# Shaping a minibinder for Arabidopsis actin-depolymerizing factor 12

A methionine sits near the middle of the site explored here, on a helix of actin-depolymerizing factor 12 from Arabidopsis thaliana. Small and nonpolar residues surround it, arginines lie toward both ends of the helix, and a short stretch near the target's N-terminus completes the surface. Nothing here was measured: every structure and every effect on binding comes from a computational prediction.

Target sequence: MANAASGMAVEDECKLKFLELKAKRNYRFIIFRIDGQQVVVEKLGSPQENYDDFTNYLPPNECRYAVYDFDFTTAENIQKSKIFFIAWSPDSSRVRMKMVYASSKDRFKRELDGIQVELQATDPSEMSLDIIKSRAL

Starting design, an 84-residue minibinder: SLSRKQLEDNLRDGRIALNLTLEEGAKTGYSRRDIDFIIIFAEEKLVFVQNNINIARAQGETELLRQFQEVYRRIFEARERLKQ

This is the structural model for those sequences.
């Protein structure tokens, strides 16, 4: 059923769950996976889960996309949040998988209106909490 | 059929695929198996670009057709170099 001319499809649930996260803040994060010719939701993180919980869900040898709703405090003691898009592309993943995720990223991001910060990470140190905090500010 | 904007988005995707194929193909240290994976990626993108060529031709989108054909040629050449 996929239209070969349109490239990588995005399953409707991806956009719907992202809209829920934006409007209701009912997910701390969403992890997405490419399944054949479409991007699908793999995991919905609850508001009670933290950044360590999120990073522990990322497989060490496979690519993923994710969004994370990051709360922080500015230097003026103002509470804010930013929605991060994270492209997880570990060095141990297959080169074809890395290329498929890299080539599909822009199209997928355009379906997710409201991404404020983008990170690309090949290991957990490239998406450490310190890095997230510095990019949020 | 596809709108002009959809064709333009697809052309951008084709150019990204070309650039990625060239960038990964230029790296040293890849095994034959890794190179074969890059070739497979390029072959999949040739199908994608060919489908858009067919649509652009059928819709009379002459300038987009020319641009898709150029992307096709460049991906094809990059793939052939990797096969050597």
């Amino acid at each position: 059923m996929a239209n070969a001319a349109s490239g990588m499809a995005v399953e409707d649930e991806c956009k719907l769950k992202f809209l829920e996260l934006k409007a209701k803040r009912n997910y701390r994060f969403i992890i997405f996976r490419i399944d054949g010719q479409q991007v699908v939701v793999e995991k919905l993180g609850s508001p009670q889960e933290n950044y360590d919980d999120f990073t522990n869900y990322l497989p060490p040898n496979e690519c993923r996309y994710a969004v994370y709703d990051f709360d922080f405090t500015t230097a003026e003691n103002i509470q804010k949040s930013k929605i991060f898009f994270i492209a997880w592309s570990p060095d141990s993943s297959r080169v074809r998988m890395k290329m498929v995720y890299a080539s599909s990223k822009d199209r997928f991001k355009r379906e997710l209106d409201g991404i404020q910060v983008e990170l690309q990470a090949t290991d957990p140190s490239e998406m450490s909490l310190d890095i997230i905090k510095s990019r949020a500010l | 059929s596809l709108s002009r904007k959809q064709l333009e988005d697809n052309l951008r995707d084709g150019r990204i695929a070309l650039n990625l194929t060239l960038e990964e193909g230029a790296k040293t240290g890849y095994s034959r198996r890794d190179i074969d994976f890059i070739i497979i990626f390029a072959e999949e993108k040739l199908v994608f670009v060919q489908n858009n060529i067919n649509i652009a031709r059928a819709q009379g989108e002459t300038e987009l057709l020319r641009q898709f054909q150029e992307v096709y040629r460049r991906i094809f050449e990059a793939r052939e170099r990797l096969k050597q």

The binder meets the target mainly through its first two helices. On helix 1, D9, R12 and D13 form salt bridges with the target's R110, D106 and R107, respectively, while I16, L20 and E24 lie along the target's S103, A102 and M99. On helix 2, F37, I38 and F41 cover the target surface from V95 to S103, E44 pairs with the target's R96, and F48 rests on the N-terminal stretch.

Each variant is made from the current lead, the best design so far, and compared with it. Substitutions always refer to the binder.

## 1. D9→K

D9→K is predicted to impair binding severely. In the starting design, D9 on helix 1 forms a salt bridge with the target's R110. With lysine there, the prediction finds no reliable placement for the binder, so no new contacts can be read. A likely reason is that reversing the charge turns an attraction into a repulsion, in a patch that also holds the target's R107. The starting design remains the current lead.

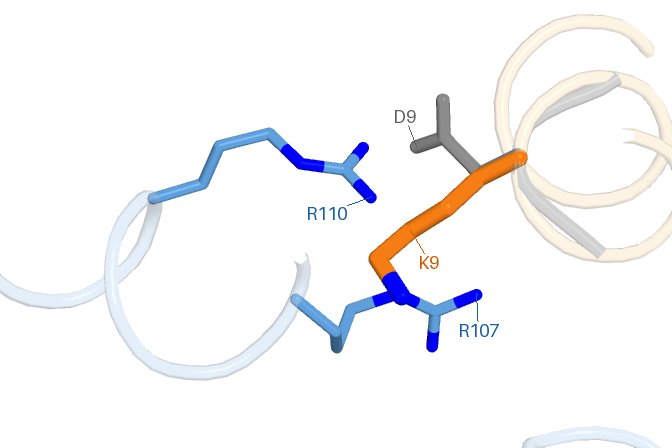
D9→K laid onto the earlier design's pose near the target's R107 and R110, with the old side chain in gray, the new one in orange and target residues in blue. Throughout, dashed lines are the polar contacts of just the one model drawn; the text follows the consensus of the predictions, so the two can differ.

## 2. E24→F

With E24→F, predicted affinity rises. The glutamate on helix 1 lies against the target's M99, whereas phenylalanine reaches V95 and K98 as well. An aromatic ring plausibly suits this spot better than a carboxylate, since valine, methionine and the carbon stem of lysine all offer nonpolar surface.

The gain comes despite losses elsewhere: the binder's F41 leaves the target's V100, and N51 and N52 let go of the target's A5. This variant becomes the current lead.

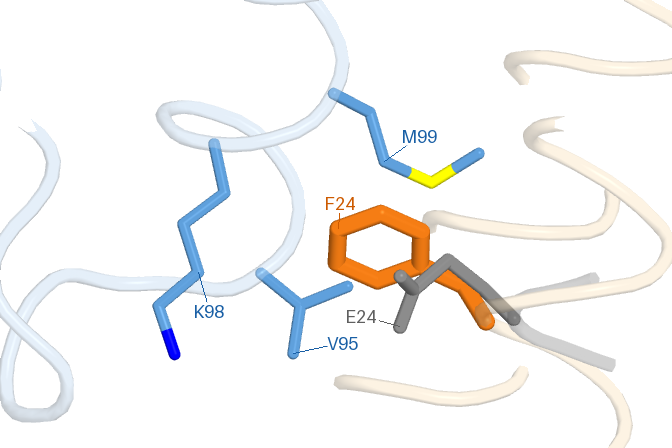
E24→F beside the target's V95, K98 and M99.

## 3. L20→V

L20→V comes out ahead in the prediction. In the current lead, this helix 1 leucine touches the target's A102 and S103. Valine keeps both and adds M99, despite being smaller. A compact side chain may let the two helices settle together more comfortably.

Farther along, the binder's R12 now rests against the target's R110, and the binder's K5 no longer sits near that arginine, which may ease some repulsion. V20 is carried forward alongside F24.

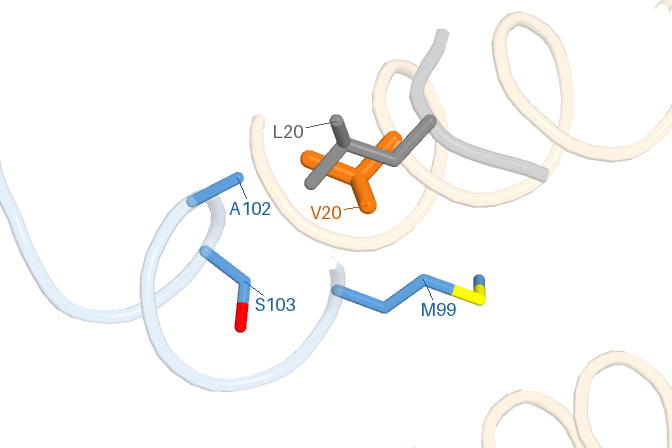
L20→V facing the target's M99, A102 and S103.

## 4. F76→Y

F76→Y leaves predicted affinity essentially unchanged. Position 76 belongs to helix 3, and neither ring makes lasting contact with the target. The added hydroxyl therefore has no partner across the interface, and the current lead keeps its phenylalanine.

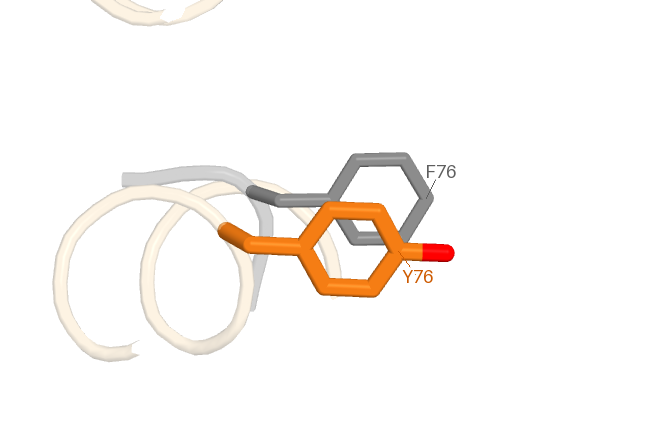
F76→Y, with no target residue close enough to be drawn.

## 5. R12→D/E44→Y

The pair R12→D/E44→Y ranks far worse. In the current lead, R12 forms a salt bridge with the target's D106 and lies against R110 despite their shared charge, while E44 on helix 2 only grazes the target's R96. The variant has no dependable docked structure.

An aspartate at 12 would face the negative D106, which could outweigh any attraction to R110. Tyrosine at 44, however, also adds bulk and removes a charge, so the damage cannot be assigned to either substitution. Both are discarded.

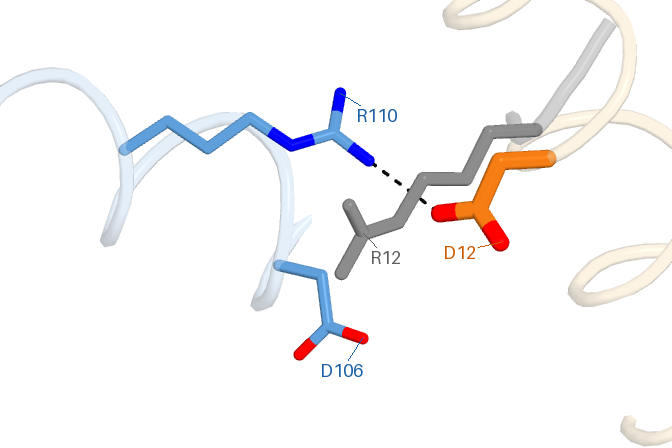
R12→D near the target's D106 and R110.

## 6. F37→D/K45→Q

F37→D/K45→Q is predicted to boost binding greatly. Both positions are on helix 2. Where F37 simply leans on the target's R96, aspartate forms a salt bridge with R94, hydrogen-bonds to the backbone of V95 and R96, and nestles against those two residues. The binder's R33 also comes to rest on R94. At position 45, lysine brushes the target's S103, and glutamine has no persistent contact.

V95 and R96 begin the target helix, where backbone NH groups lack their usual partners within the helix. A short carboxylate is well suited to capping them, especially with an arginine next door. That makes D37 an attractive explanation, but losing a positive charge at 45 may also help against this basic surface, and the two are not tested separately. Both enter the current lead.

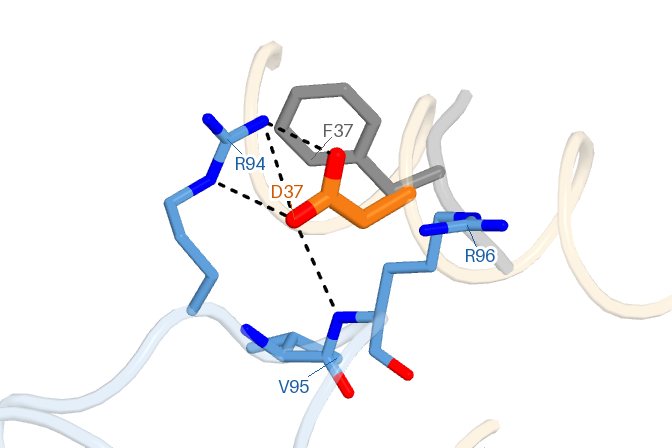
F37→D at the target's R94, V95 and R96.

## 7. F48→W

The prediction for F48→W is about level with the current lead. F48, on helix 2, covers the target's A5, S6 and G7. Tryptophan retains S6 and G7 but gives up A5, and the binder's Q45 gains a hydrogen bond to S6. These tiny target residues probably offer little extra surface for a larger ring to bury. F48 stays.

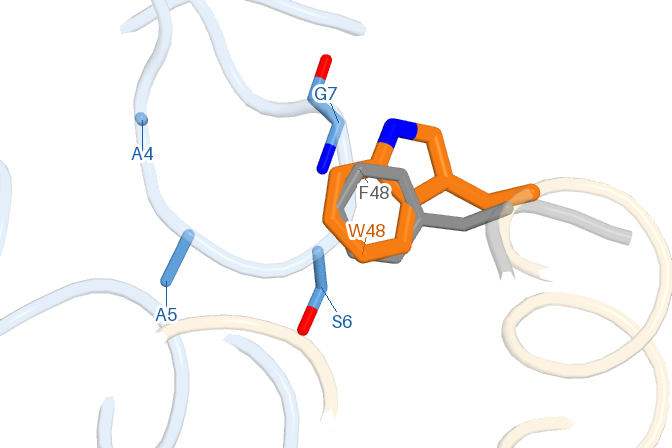
F48→W next to the target's A4, A5, S6 and G7.

## 8. L2→M/F48→L

Together, L2→M/F48→L make no appreciable difference to predicted binding. L2, in the loop at the binder's N-terminus, just reaches the target's A5, and methionine holds no regular contact. Leucine at 48 covers the same target residues as phenylalanine and adds A4. An aliphatic side chain seems able to stand in for the ring here, but neither substitution is kept.

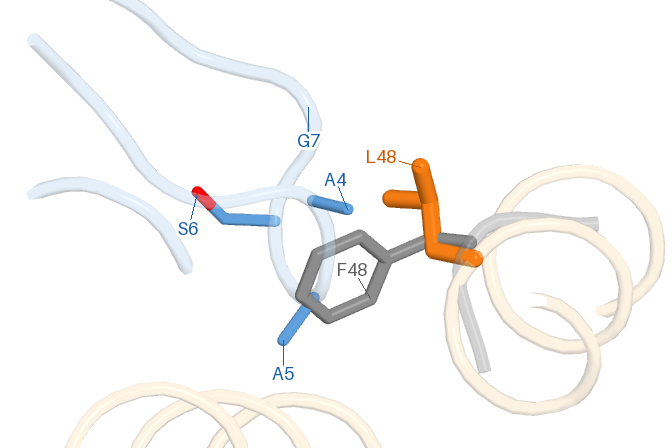
F48→L, from the L2→M/F48→L variant, beside the target's A4, A5, S6 and G7.

## 9. E44→Q

Predicted affinity holds steady with E44→Q. In the current lead, E44 forms a salt bridge with the target's R96. The neutral glutamine loses touch with the target, while the binder's I40 moves against R96.

Either this bridge is worth little, as is common for solvent-exposed ion pairs, or the new packing makes up for it. Its charge appears dispensable here, though that does not show whether the tyrosine of variant 5 would fit. The current lead retains E44.

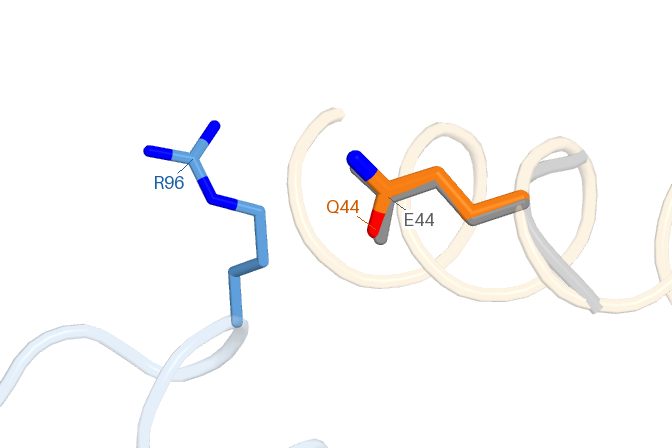
E44→Q near the target's R96.

## 10. D9→E/F48→L

D9→E/F48→L ranks about the same as the current lead. The longer glutamate gives up the salt bridge of D9 with the target's R110 and only skims R107 and R110. Leucine at 48 now touches just the target's G7.

Set beside variant 1, this suggests that the sign of the charge at position 9 matters more than one precise salt bridge. Neither substitution is carried forward.

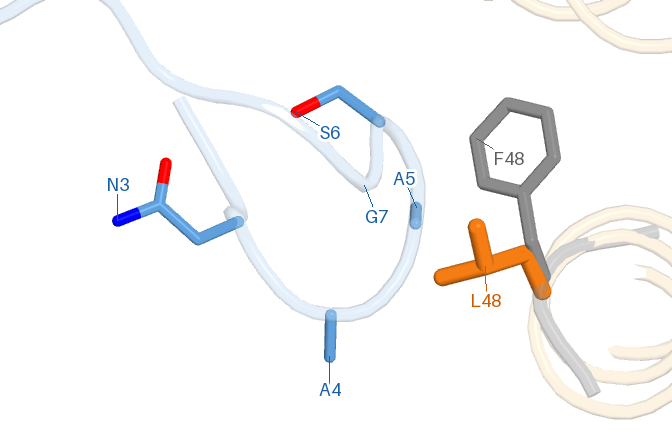
F48→L, from the D9→E/F48→L variant, with target residues N3 through G7.

## 11. F48→L

On its own, F48→L has no clear effect on predicted binding. Leucine again touches only the target's G7, dropping the A5 and S6 contacts of phenylalanine. Since leucine alone is neutral, it is unlikely to be masking a large effect of M2 or E9 in variants 8 and 10. The current lead is unchanged.

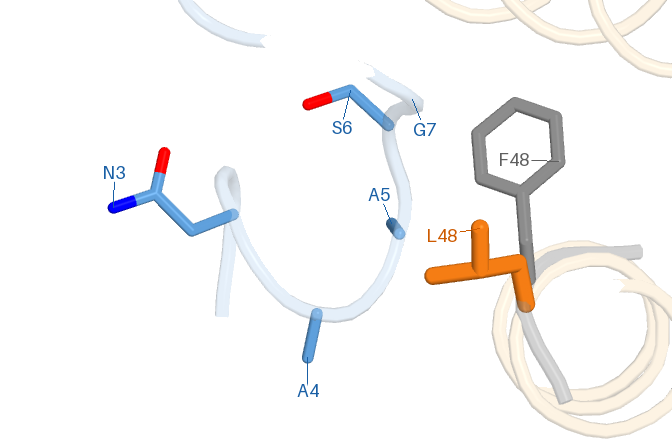
The single substitution F48→L with target residues N3 through G7.

## 12. V20→K/D34→E

Predicted affinity falls with V20→K/D34→E. Valine at 20 fits against the target's M99, A102 and S103, but lysine keeps only A102. On helix 2, position 34 touches the target's V95 whether it is aspartate or glutamate. Elsewhere, the binder's R12 stops resting on the target's R110, and the binder's D13 loses its salt bridge with R110 while moving away from the like-charged D106.

A long, charged side chain in a snug, largely nonpolar spot is a plausible cause and may disturb the seating of helix 1, although a contribution from E34 cannot be excluded. The current lead keeps V20 and D34.

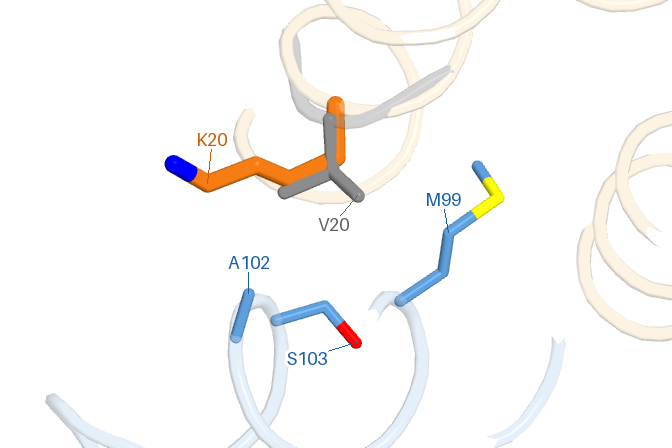
V20→K facing the target's M99, A102 and S103.

## 13. Y30→F

Y30→F comes out neither ahead nor behind in the prediction. In the current lead, this tyrosine in the loop between helices 1 and 2 makes only glancing contact with the target's V95. Phenylalanine sits against it more fully, as suits a nonpolar ring, but the extra contact brings no evident benefit. Y30 remains.

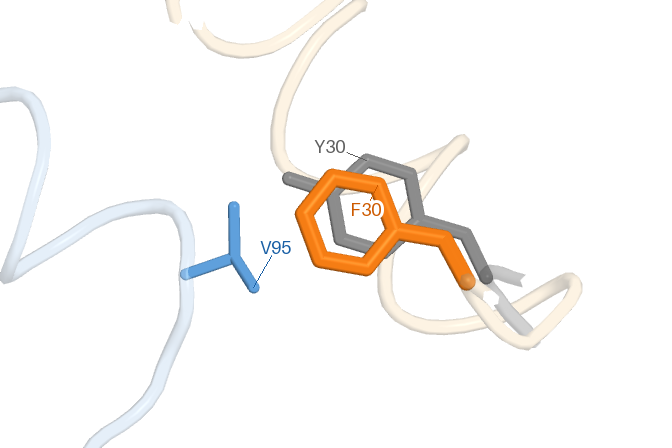
Y30→F beside the target's V95.

## 14. L2→V

With L2→V, predicted binding is much as before. The shorter valine loses the marginal contact of leucine with the target's A5. Like the methionine of variant 8, it suggests that this end of the binder contributes little to the interface. The substitution is not adopted.

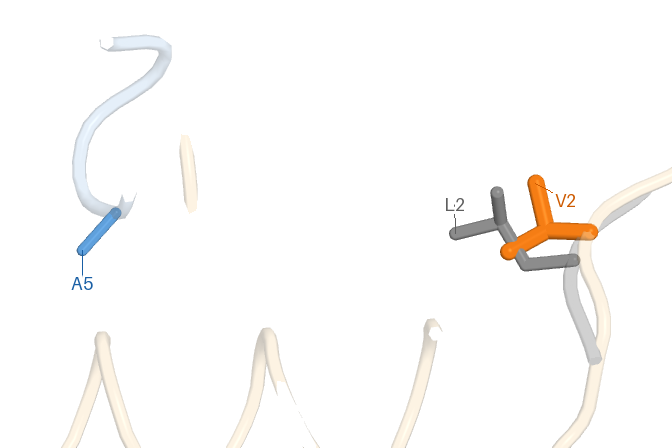
L2→V near the target's A5.

## 15. F48→D

F48→D ranks on a par with the current lead. Of the target's A5, S6 and G7, aspartate touches only A5. Trading a large hydrophobic ring for a small acid would normally be costly at a buried position, so this result points to a peripheral one that remains open to solvent. The current lead keeps F48.

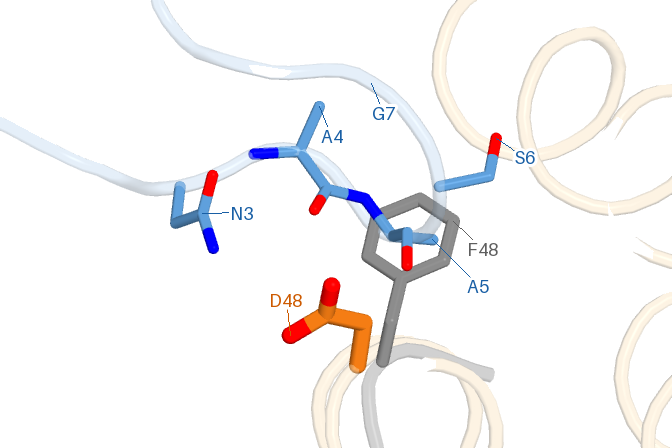
F48→D with target residues N3 through G7.

## 16. F48→I

Predicted affinity scarcely moves with F48→I. Isoleucine keeps the target's A5 and G7 but loses S6, which the binder's N10 now touches. Aromatic, aliphatic and acidic residues have all fared alike at 48, suggesting that this stretch of the target has little preference among them. Isoleucine is not retained.

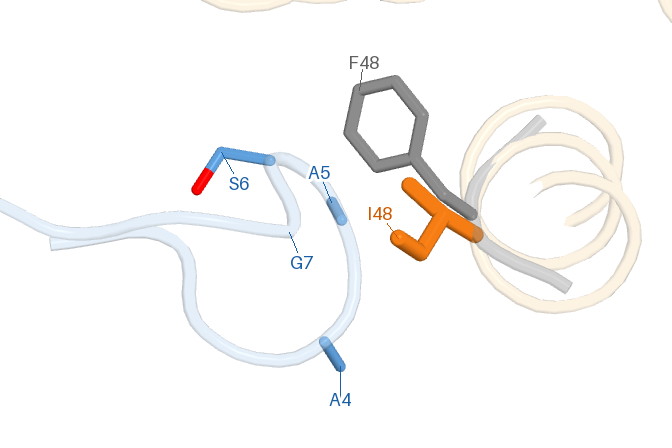
F48→I next to the target's A4, A5, S6 and G7.

## 17. L2→H/I38→M

L2→H/I38→M is predicted to leave binding about where it is. Histidine at 2 loses the faint contact with the target's A5. On helix 2, methionine at 38 lies against the target's V95 and M99, just as isoleucine does. One medium-sized hydrophobic side chain apparently does the work of the other, and the current lead stays as it is.

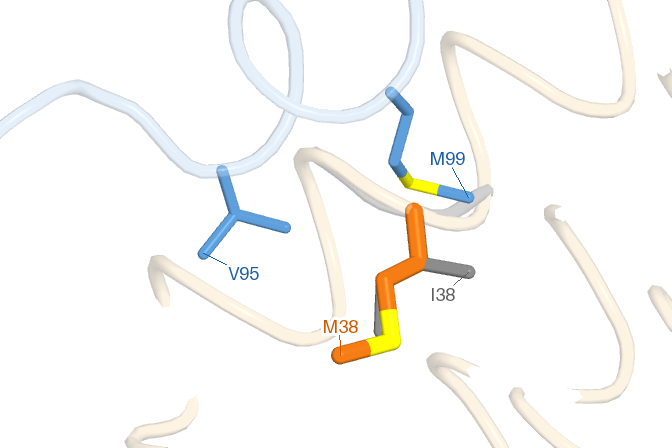
I38→M against the target's V95 and M99.

## 18. Y30→K

For Y30→K, the prediction shows no meaningful change. Lysine gives up the light contact of tyrosine with the target's V95, and the binder's I38 also slips off that valine. The binder's F24, D34 and D37 still touch V95, which may be why these losses are tolerated. The substitution is not kept.

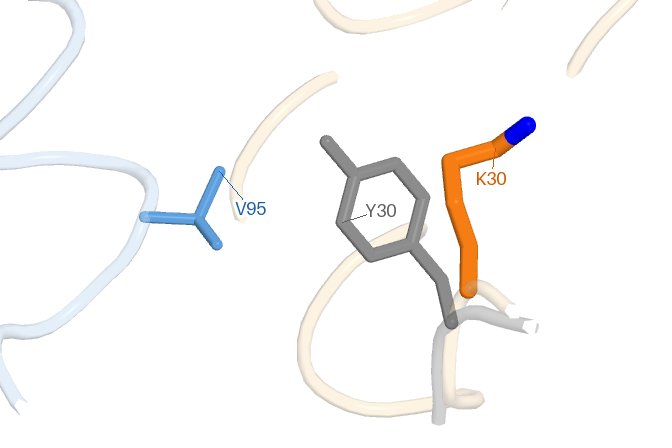
Y30→K near the target's V95.

## The resulting design

The best design overall is variant 6, which differs from the start by L20→V/E24→F/F37→D/K45→Q. It ranks far better than the starting design, and its interface is predicted with confidence.

Final sequence: SLSRKQLEDNLRDGRIALNVTLEFGAKTGYSRRDIDDIIIFAEEQLVFVQNNINIARAQGETELLRQFQEVYRRIFEARERLKQ

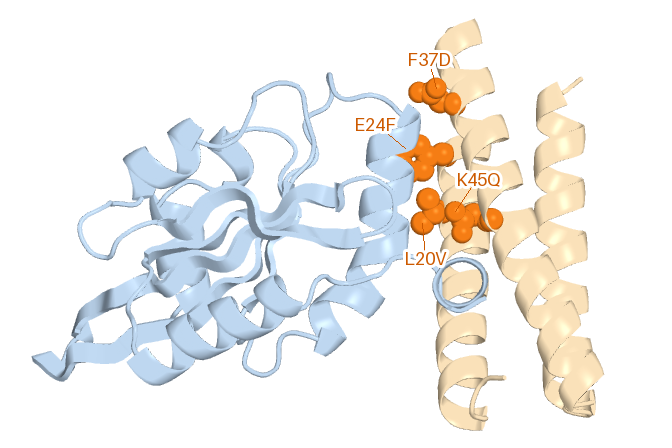
The whole final complex, with the target in pale blue, the binder in pale orange and the side chains that differ from the start as orange spheres.

## What this target wants from a binder

The predictions favor nonpolar side chains around the target's V95, M99 and A102: a compact valine at binder position 20, phenylalanine at 24, and isoleucine or methionine at 38. The binder's I16 and F41 extend this packing, though neither is varied here.

On either side of that core, the predictions favor matched charges. At the start of the target helix, the binder's D37 pairs with R94 and caps the backbone of V95 and R96, in a design that also has a neutral glutamine at 45. At the other end, an acid at binder position 9 faces R110, and the binder's R12 pairs with D106. The binder's N10 and D13, also never varied, engage R107.

The clearest thing to avoid is a positive charge at position 9. R12→D/E44→Y and V20→K/D34→E also fare poorly in the predictions, which argues for caution with an acid facing D106 or a lysine in the core, although each is tested only as part of a pair. Binder positions 2, 30, 48 and 76 accept every replacement tried without predicted gain, as does 44 with glutamine, so they look less promising than the positions along the target's main helix.